# Fitting a minibinder to a helical face of NIP7

A surface that mixes oily and charged side chains poses a double problem: a binder must cover the nonpolar groups without stranding the charges away from water. Such a surface was the site here, on the 60S ribosome subunit biogenesis protein NIP7 homolog from flowering plants (Mesangiospermae). All structures and binding effects below were computed, and however plausible, none was measured.

Target sequence: MRTLDEQETTIVFEKLFKFVGNNLKNIVDNPSYEGPAQDPLPGRYCFRLQKNRVYYASESLVKRATNVSKELLVSLGVQVGKFTHSGNFHLTIHALSLLAPNAKHKVWLKPTSEMSFLYGNAVLKAHLGRITEDINGGDGIVVYSMSDVPLGFGIATKSTKDVRKSDPQTMVVIHQGDIGEYLRLEDEL

Starting binder, 64 residues: MSKSKRVAESEKDGYKFELYLFETESGKMAAALLIAQDEKGKEYAFFIPNITEEELEELKKELQ

This is the structural model for those sequences.
């Protein structure tokens, strides 16, 4: 387990910024007691890389760990995503616990449309119950139920204004992760 | 540990600006975040990947 270099830092932070905007500074400087795992020990959260996966975890716990298992990494914090062999970085569903409290851009799905998204399908205009203002194409979107339960995340295809003008069958969010994936990802936890 | 530090702030043209620098644990510059807030409290944020020292200095000057 090691720290990120400058290029890795830029890539990860740019990906997070798509979803969280200015809240990125709070994530980066988050004291351990305010993080997603709410570590009671003194210190801050940090980013660490292990086997191409990036974790957001308590610095004090990571520095004390000598043999860090996958199960221990989950208890120390949250997986953010993974680097591919091509050098791209992809958020994993585990990141939802980090993204949702800090999300700038959101959509809420009608109850009848939740299962389509939870099976990995894109969000269509007709699926929406609500959408936030000021979305642009390419923005990171956290996807919610109408009961404010985070369901997953994806990428906006168009602006909020253009979504409102579009046909019901228009794709408006490209799927990137959903909470149903926890059942499909058990062997990777 | 990656960290941020506020490297500039100003008020200009009805906006409040804050500029944050993100560094690696070894202290190398990685990226910056520019936050602007208008009179109504609406925030605008701009991510600047791979920021160089020259770009940082120019940005600080423009904020003054």
């Amino acid at each position: 387990m090691r720290t990120l270099d400058e290029q890795e830092t830029t890539i990860v932070f740019e990906k997070l910024f798509k979803f969280v905007g200015n809240n990125l500074k709070n994530i980066v400087d988050n004291p351990s007691y305010e993080g997603p795992a709410q570590d009671p020990l003194p210190g801050r959260y940090c980013f660490r890389l292990q086997k191409n996966r990036v974790y957001y975890a308590s610095e004090s716990l990571v520095k004390r760990a000598t043999n860090v298992s996958k199960e221990l990494l989950v208890s120390l914090g949250v997986q953010v995503g993974k680097f591919t062999h091509s050098g791209n970085f992809h958020l994993t569903i585990h990141a939802l616990s980090l993204l949702a409290p800090n999300a700038k851009h959101k959509v809420w799905l009608k109850p009848t449309s939740e299962m389509s998204f939870l099976y990995g399908n894109a969000v269509l205009k007709a699926h929406l119950g609500r959408i936030t203002e000021d979305i642009n194409g390419g923005d990171g979107i956290v996807v919610y139920s109408m009961s404010d339960v985070p369901l997953g995340f994806g990428i906006a295809t168009k602006s909020t204004k253009d979504v409102r003008k579009s046909d019901p069958q228009t794709m408006v969010v490209i799927h990137q992760g959903d909470i149903g994936e926890y059942l499909r990802l058990e062997d990777e936890l | 540990m990656s960290k941020s530090k506020r490297v500039a702030e100003s008020e200009k043209d009805g906006y409040k600006f804050e500029l944050y620098l993100f560094e690696t644990e070894s202290g190398k510059m990685a990226a910056a975040l520019l936050i602007a807030q208008d009179e109504k409290g609406k925030e605008y944020a701009f991510f600047i990947p791979n920021i160089t020292e020259e770009e940082l200095e120019e940005l600080k000057k423009e904020l003054q």

The starting binder laid its strands across target helices bearing F13, F17 and L24, with its loops near target R48 and E59. Each mutant was made from, and compared with, the best design so far, called the template. All changes refer to the binder.

## F47D

Once F47D was introduced, the binder was predicted to bind far more weakly. On the fourth strand, F47 had rested against target F13, E14, F17 and L24. The mutant had no reliable pose, probably because aspartate removed a broad nonpolar surface and put a negative charge beside E14.

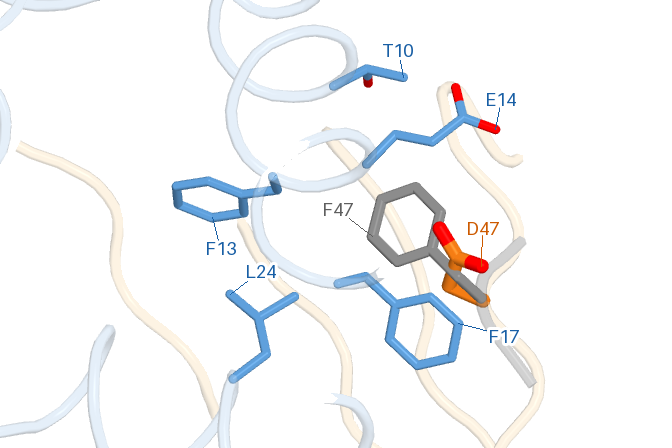
F47D overlaid on the template's pose near target F13, E14, F17 and L24, with the old side chain gray, the new one orange and target residues blue. Here and below, any dashes link polar atoms that lie close in one sampled model; only those that persist from model to model count as bonds in the text.

## F22E

F22E greatly weakened predicted binding. The second-strand ring had contacted target F13, L24, K25 and V28, and no dependable placement emerged without it. Glutamate might have paired with K25, but a carboxylate is costly to bury among the other three.

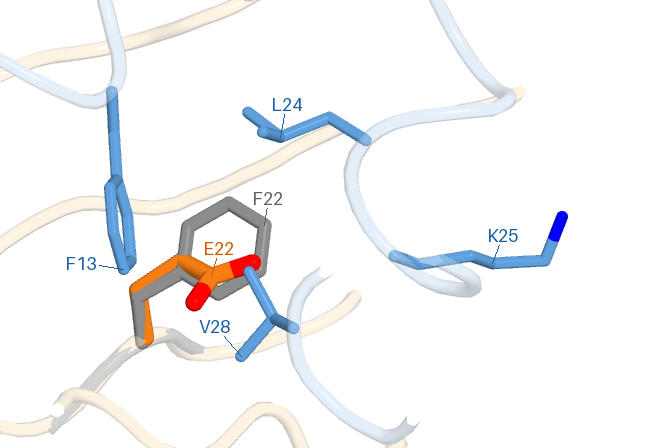
F22E overlaid on the template's pose beside target F13, L24, K25 and V28.

## S4R

Swapping in S4R left a much poorer predicted binder. This first-strand serine had hydrogen-bonded to target D29. Although arginine can pair with aspartate, the mutant's position was uncertain, suggesting that the long side chain did not fit.

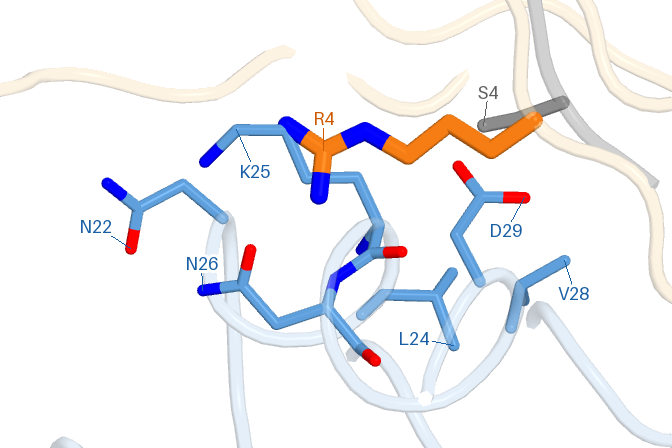
S4R overlaid on the template's pose near target K25, V28 and D29.

## E25D

With E25D in place, the binder was expected to bind better. Loop residue E25 had touched target T3 and formed a salt bridge with R48, but lay close to the like charge of target E59. Aspartate, one methylene shorter, kept both useful contacts without that close approach, presumably easing repulsion. This mutant became the template.

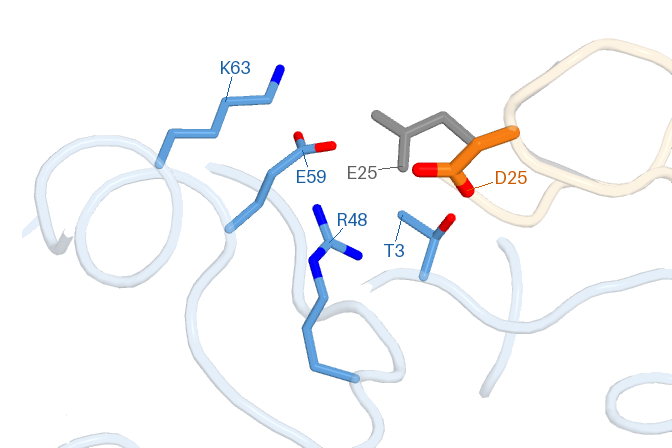
E25D with target T3, R48 and E59.

## F22L+N50S

F22L+N50S was a large predicted setback, with no credible pose. It replaced both the ring lying against target F13, L24, K25 and V28 and a loop asparagine touching target T10. Leucine may have filled the ring's space poorly, but the two changes could not be separated.

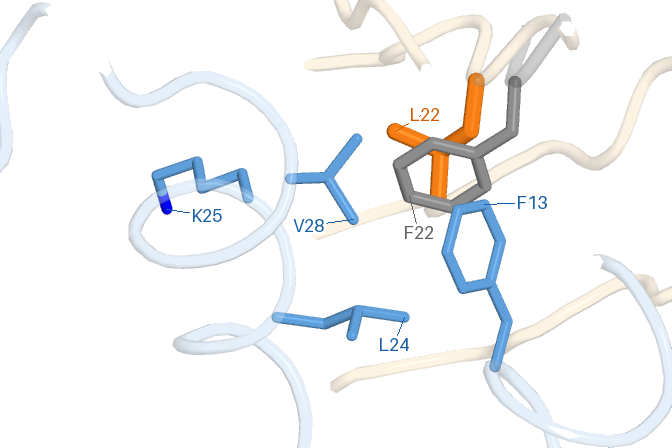
F22L with target F13, L24, K25 and V28.

## L33M

The modelled interface of L33M was better than the template's. From the third strand, leucine had contacted only target F17. Methionine retained F17 and also reached target N22 and K25, probably because its unbranched, flexible chain could extend farther. L33M was carried forward alongside E25D.

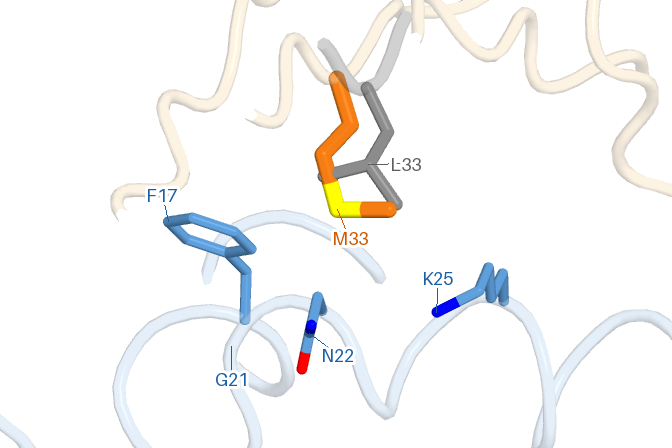
L33M with target F17, N22 and K25.

## K28L+F47M

Once K28L+F47M was introduced, predicted binding fell sharply and the binder's placement became unreliable. Loop residue K28 had lain against target E6, and F47 against target F13, E14, F17 and L24. Methionine is nonpolar but lacks a flat aromatic face; this pair alone could not show whether that mattered.

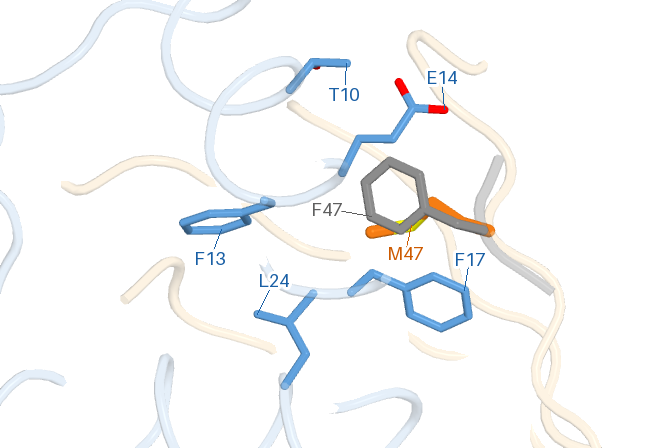
F47M overlaid on the template's pose near target F13, E14, F17 and L24.

## K28L

K28L by itself severely weakened predicted binding, again leaving no trustworthy pose. Lysine had made no salt bridge with target E6, but its charge may still have suited that acidic neighbor better than leucine did. Because this change sufficed for a large loss, the preceding mutant gave no verdict on F47M.

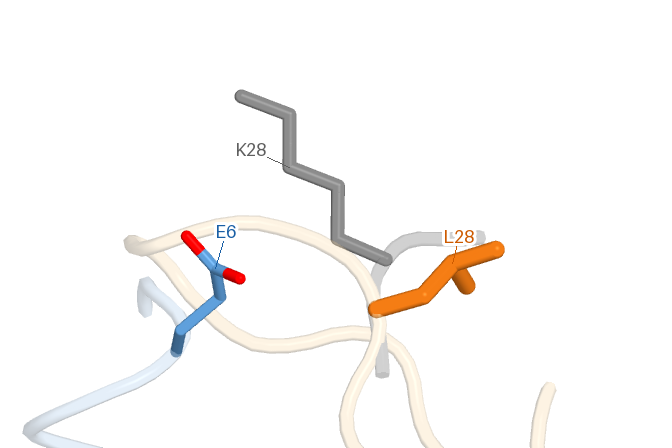
K28L overlaid on the template's pose beside target E6.

## F22N

Swapping in F22N produced a far weaker predicted binder whose position could not be established. Asparagine is neutral, so the earlier glutamate result was unlikely to reflect charge alone. All the replacements at this position had removed the large ring covering target F13, L24, K25 and V28, the simplest shared explanation.

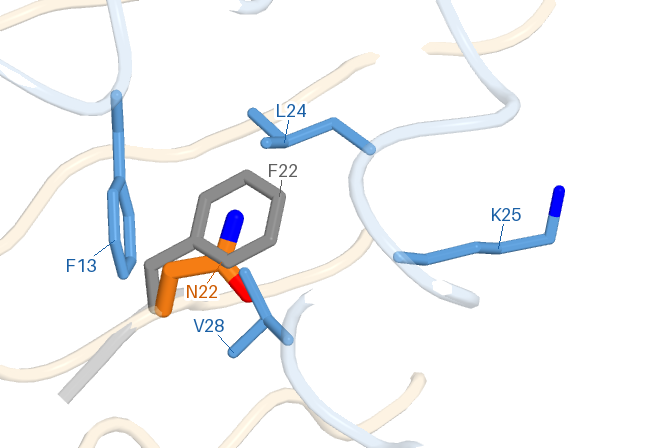
F22N overlaid on the template's pose beside target F13, L24, K25 and V28.

## M1I

With M1I in place, the binder was expected to bind much worse. The terminal methionine had contacted target E59 in the template, whereas isoleucine contacted target R44 and the binder shifted. Branching near the backbone may have disturbed the fit, though this exchange hardly explained so large a loss.

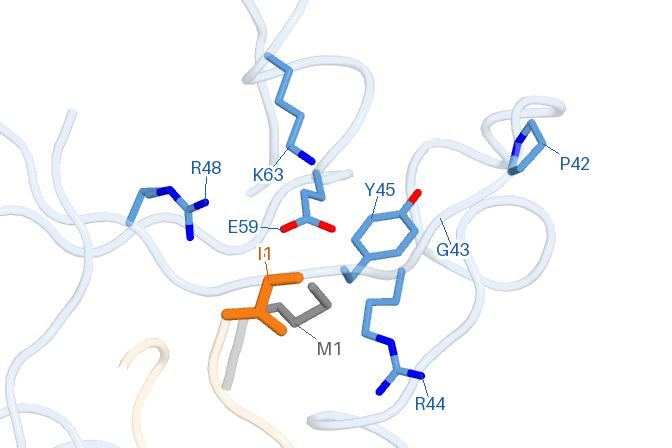
M1I with target R44, R48 and E59.

## M33Q

M33Q was a major predicted setback and yielded no convincing pose. Glutamine has roughly the reach that let methionine touch target F17, N22 and K25, but ends in a polar amide. Since leucine had also been accommodated, the position appeared to need nonpolar character as well as length.

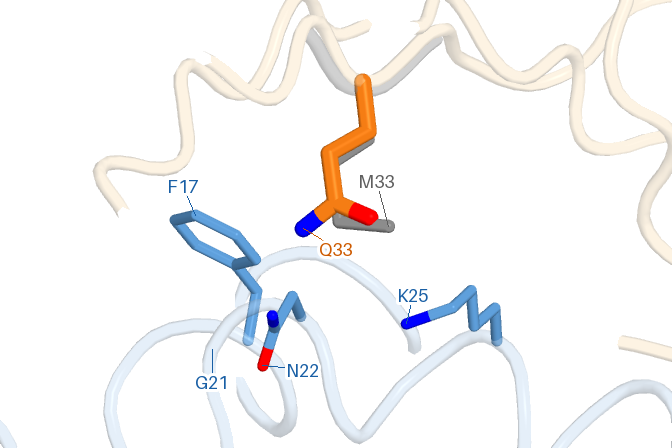
M33Q overlaid on the template's pose near target F17, N22 and K25.

## S4F

The predicted interface of S4F was far worse than the template's. By now the serine only grazed target K25, V28 and D29, yet phenylalanine left the binder without a reliable placement. Similar results from a charged and an aromatic replacement pointed to limited room.

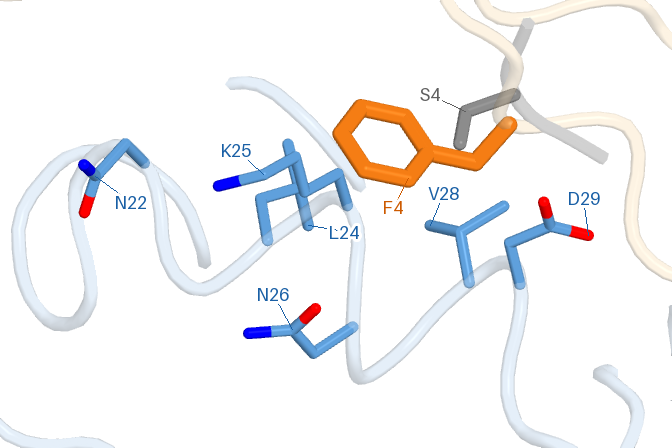
S4F overlaid on the template's pose near target K25, V28 and D29.

## S2K+N50K

Once S2K+N50K was introduced, predicted binding became much weaker. Loop residue S2 had rested on target F13, while K2 only brushed target V28 and R44. N50 had lightly touched target Q7 and T10, and K50 skimmed T10 alone. The binder shifted, its M1 losing target E59 and its M33 losing target K25. Repulsion between K2 and R44 was possible, but neither change was tested alone.

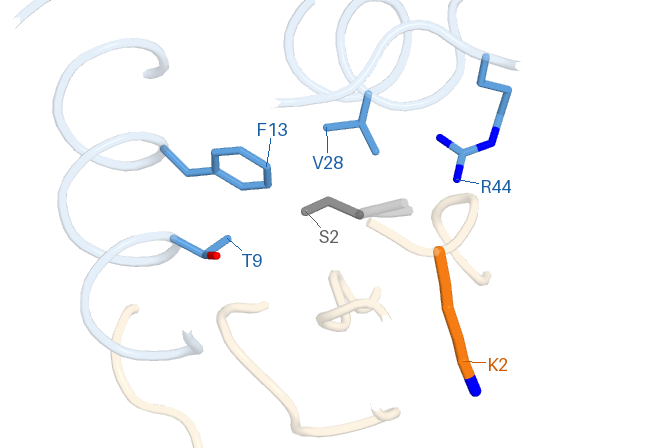
S2K with target F13, V28 and R44.

## F17N+Y20W

F17N+Y20W strengthened predicted binding. Both positions lay on the second strand. Binder residue 17 made no steady target contact before or after, while W20, like Y20, lay against target K25. Elsewhere, binder S4 gained packing against target V28, and N50 a backbone hydrogen bond to target T10. The larger indole may have covered the lysine's hydrocarbon chain better, but credit belonged to the pair, and both changes entered the template.

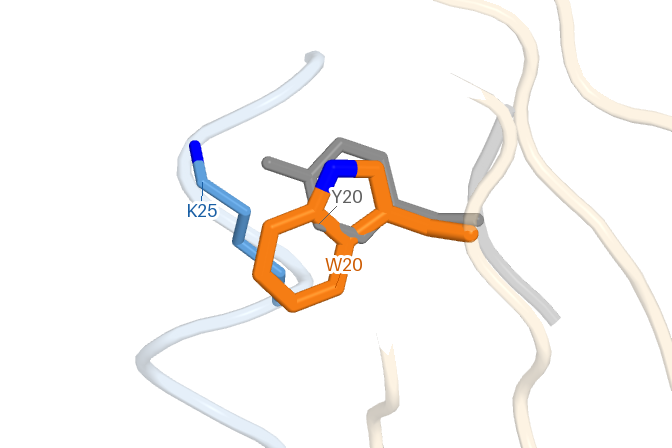
Y20W beside target K25.

## I35E+P49H

Swapping in I35E+P49H gave a far poorer predicted binder with no dependable pose. Third-strand I35 had contacted target N22, and fourth-strand P49 target E14. Either the new charge or the loss of proline's compact, rigid ring could have been responsible.

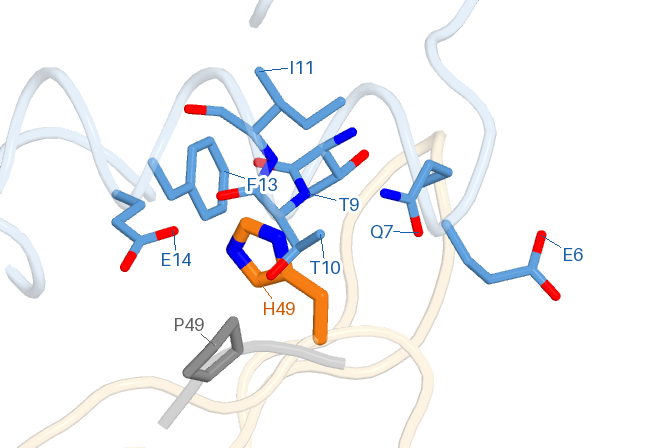
P49H overlaid on the template's pose near target T10, F13 and E14.

## F46Y

With F46Y in place, the binder was expected to bind about as well as before. Either fourth-strand ring barely reached target F17, so the added hydroxyl apparently had little to engage. Binder P49 lost its contact with target E14, and the template was retained.

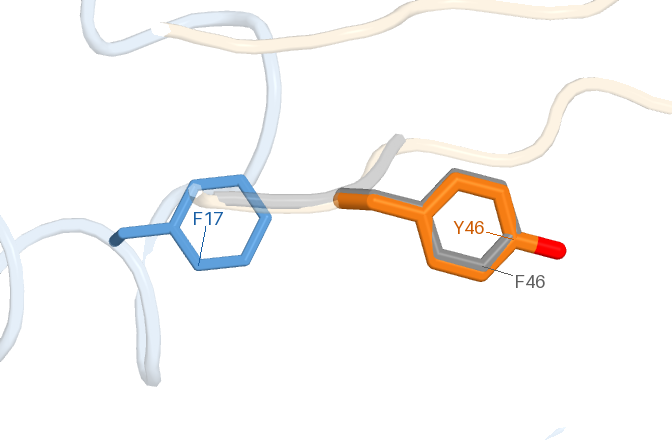
F46Y beside target F17.

## The resulting design

The best design combined F17N+Y20W+E25D+L33M. It was predicted to bind far better than the starting binder, with a confidently modelled interface.

Final sequence: MSKSKRVAESEKDGYKNELWLFETDSGKMAAAMLIAQDEKGKEYAFFIPNITEEELEELKKELQ

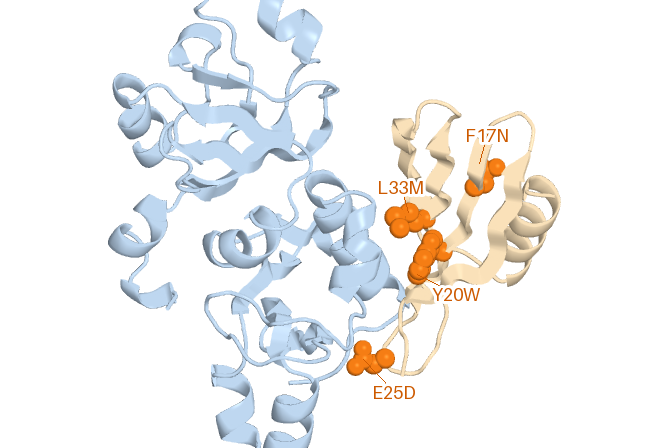
The final complex, with the target pale blue, the binder pale orange and side chains that differ from the start as orange spheres.

## What the target asks of a binder

The predictions favored a nonpolar center, with binder F22 and F47 covering target F13 and L24 and reaching V28 and F17, respectively. Polar or charged replacements for these rings fared badly. Beside them, position 33 did best with flexible, nonpolar methionine, and tryptophan at 20 suited target K25, although it was tested only with F17N.

At the rim, the predictions favored a short acid at binder position 25, pairing with target R48 while avoiding E59, and lysine over leucine at 28, beside target E6. They also favored keeping methionine at 1 and a small serine at 4. In the final model, binder S2 and K3 hydrogen-bonded to target D29, K3 formed a salt bridge with target E59, and binder E43 and N50 hydrogen-bonded to target N22 and T10. The main things to avoid were polarity in the center, bulk at position 4 and like charges close together at the edge.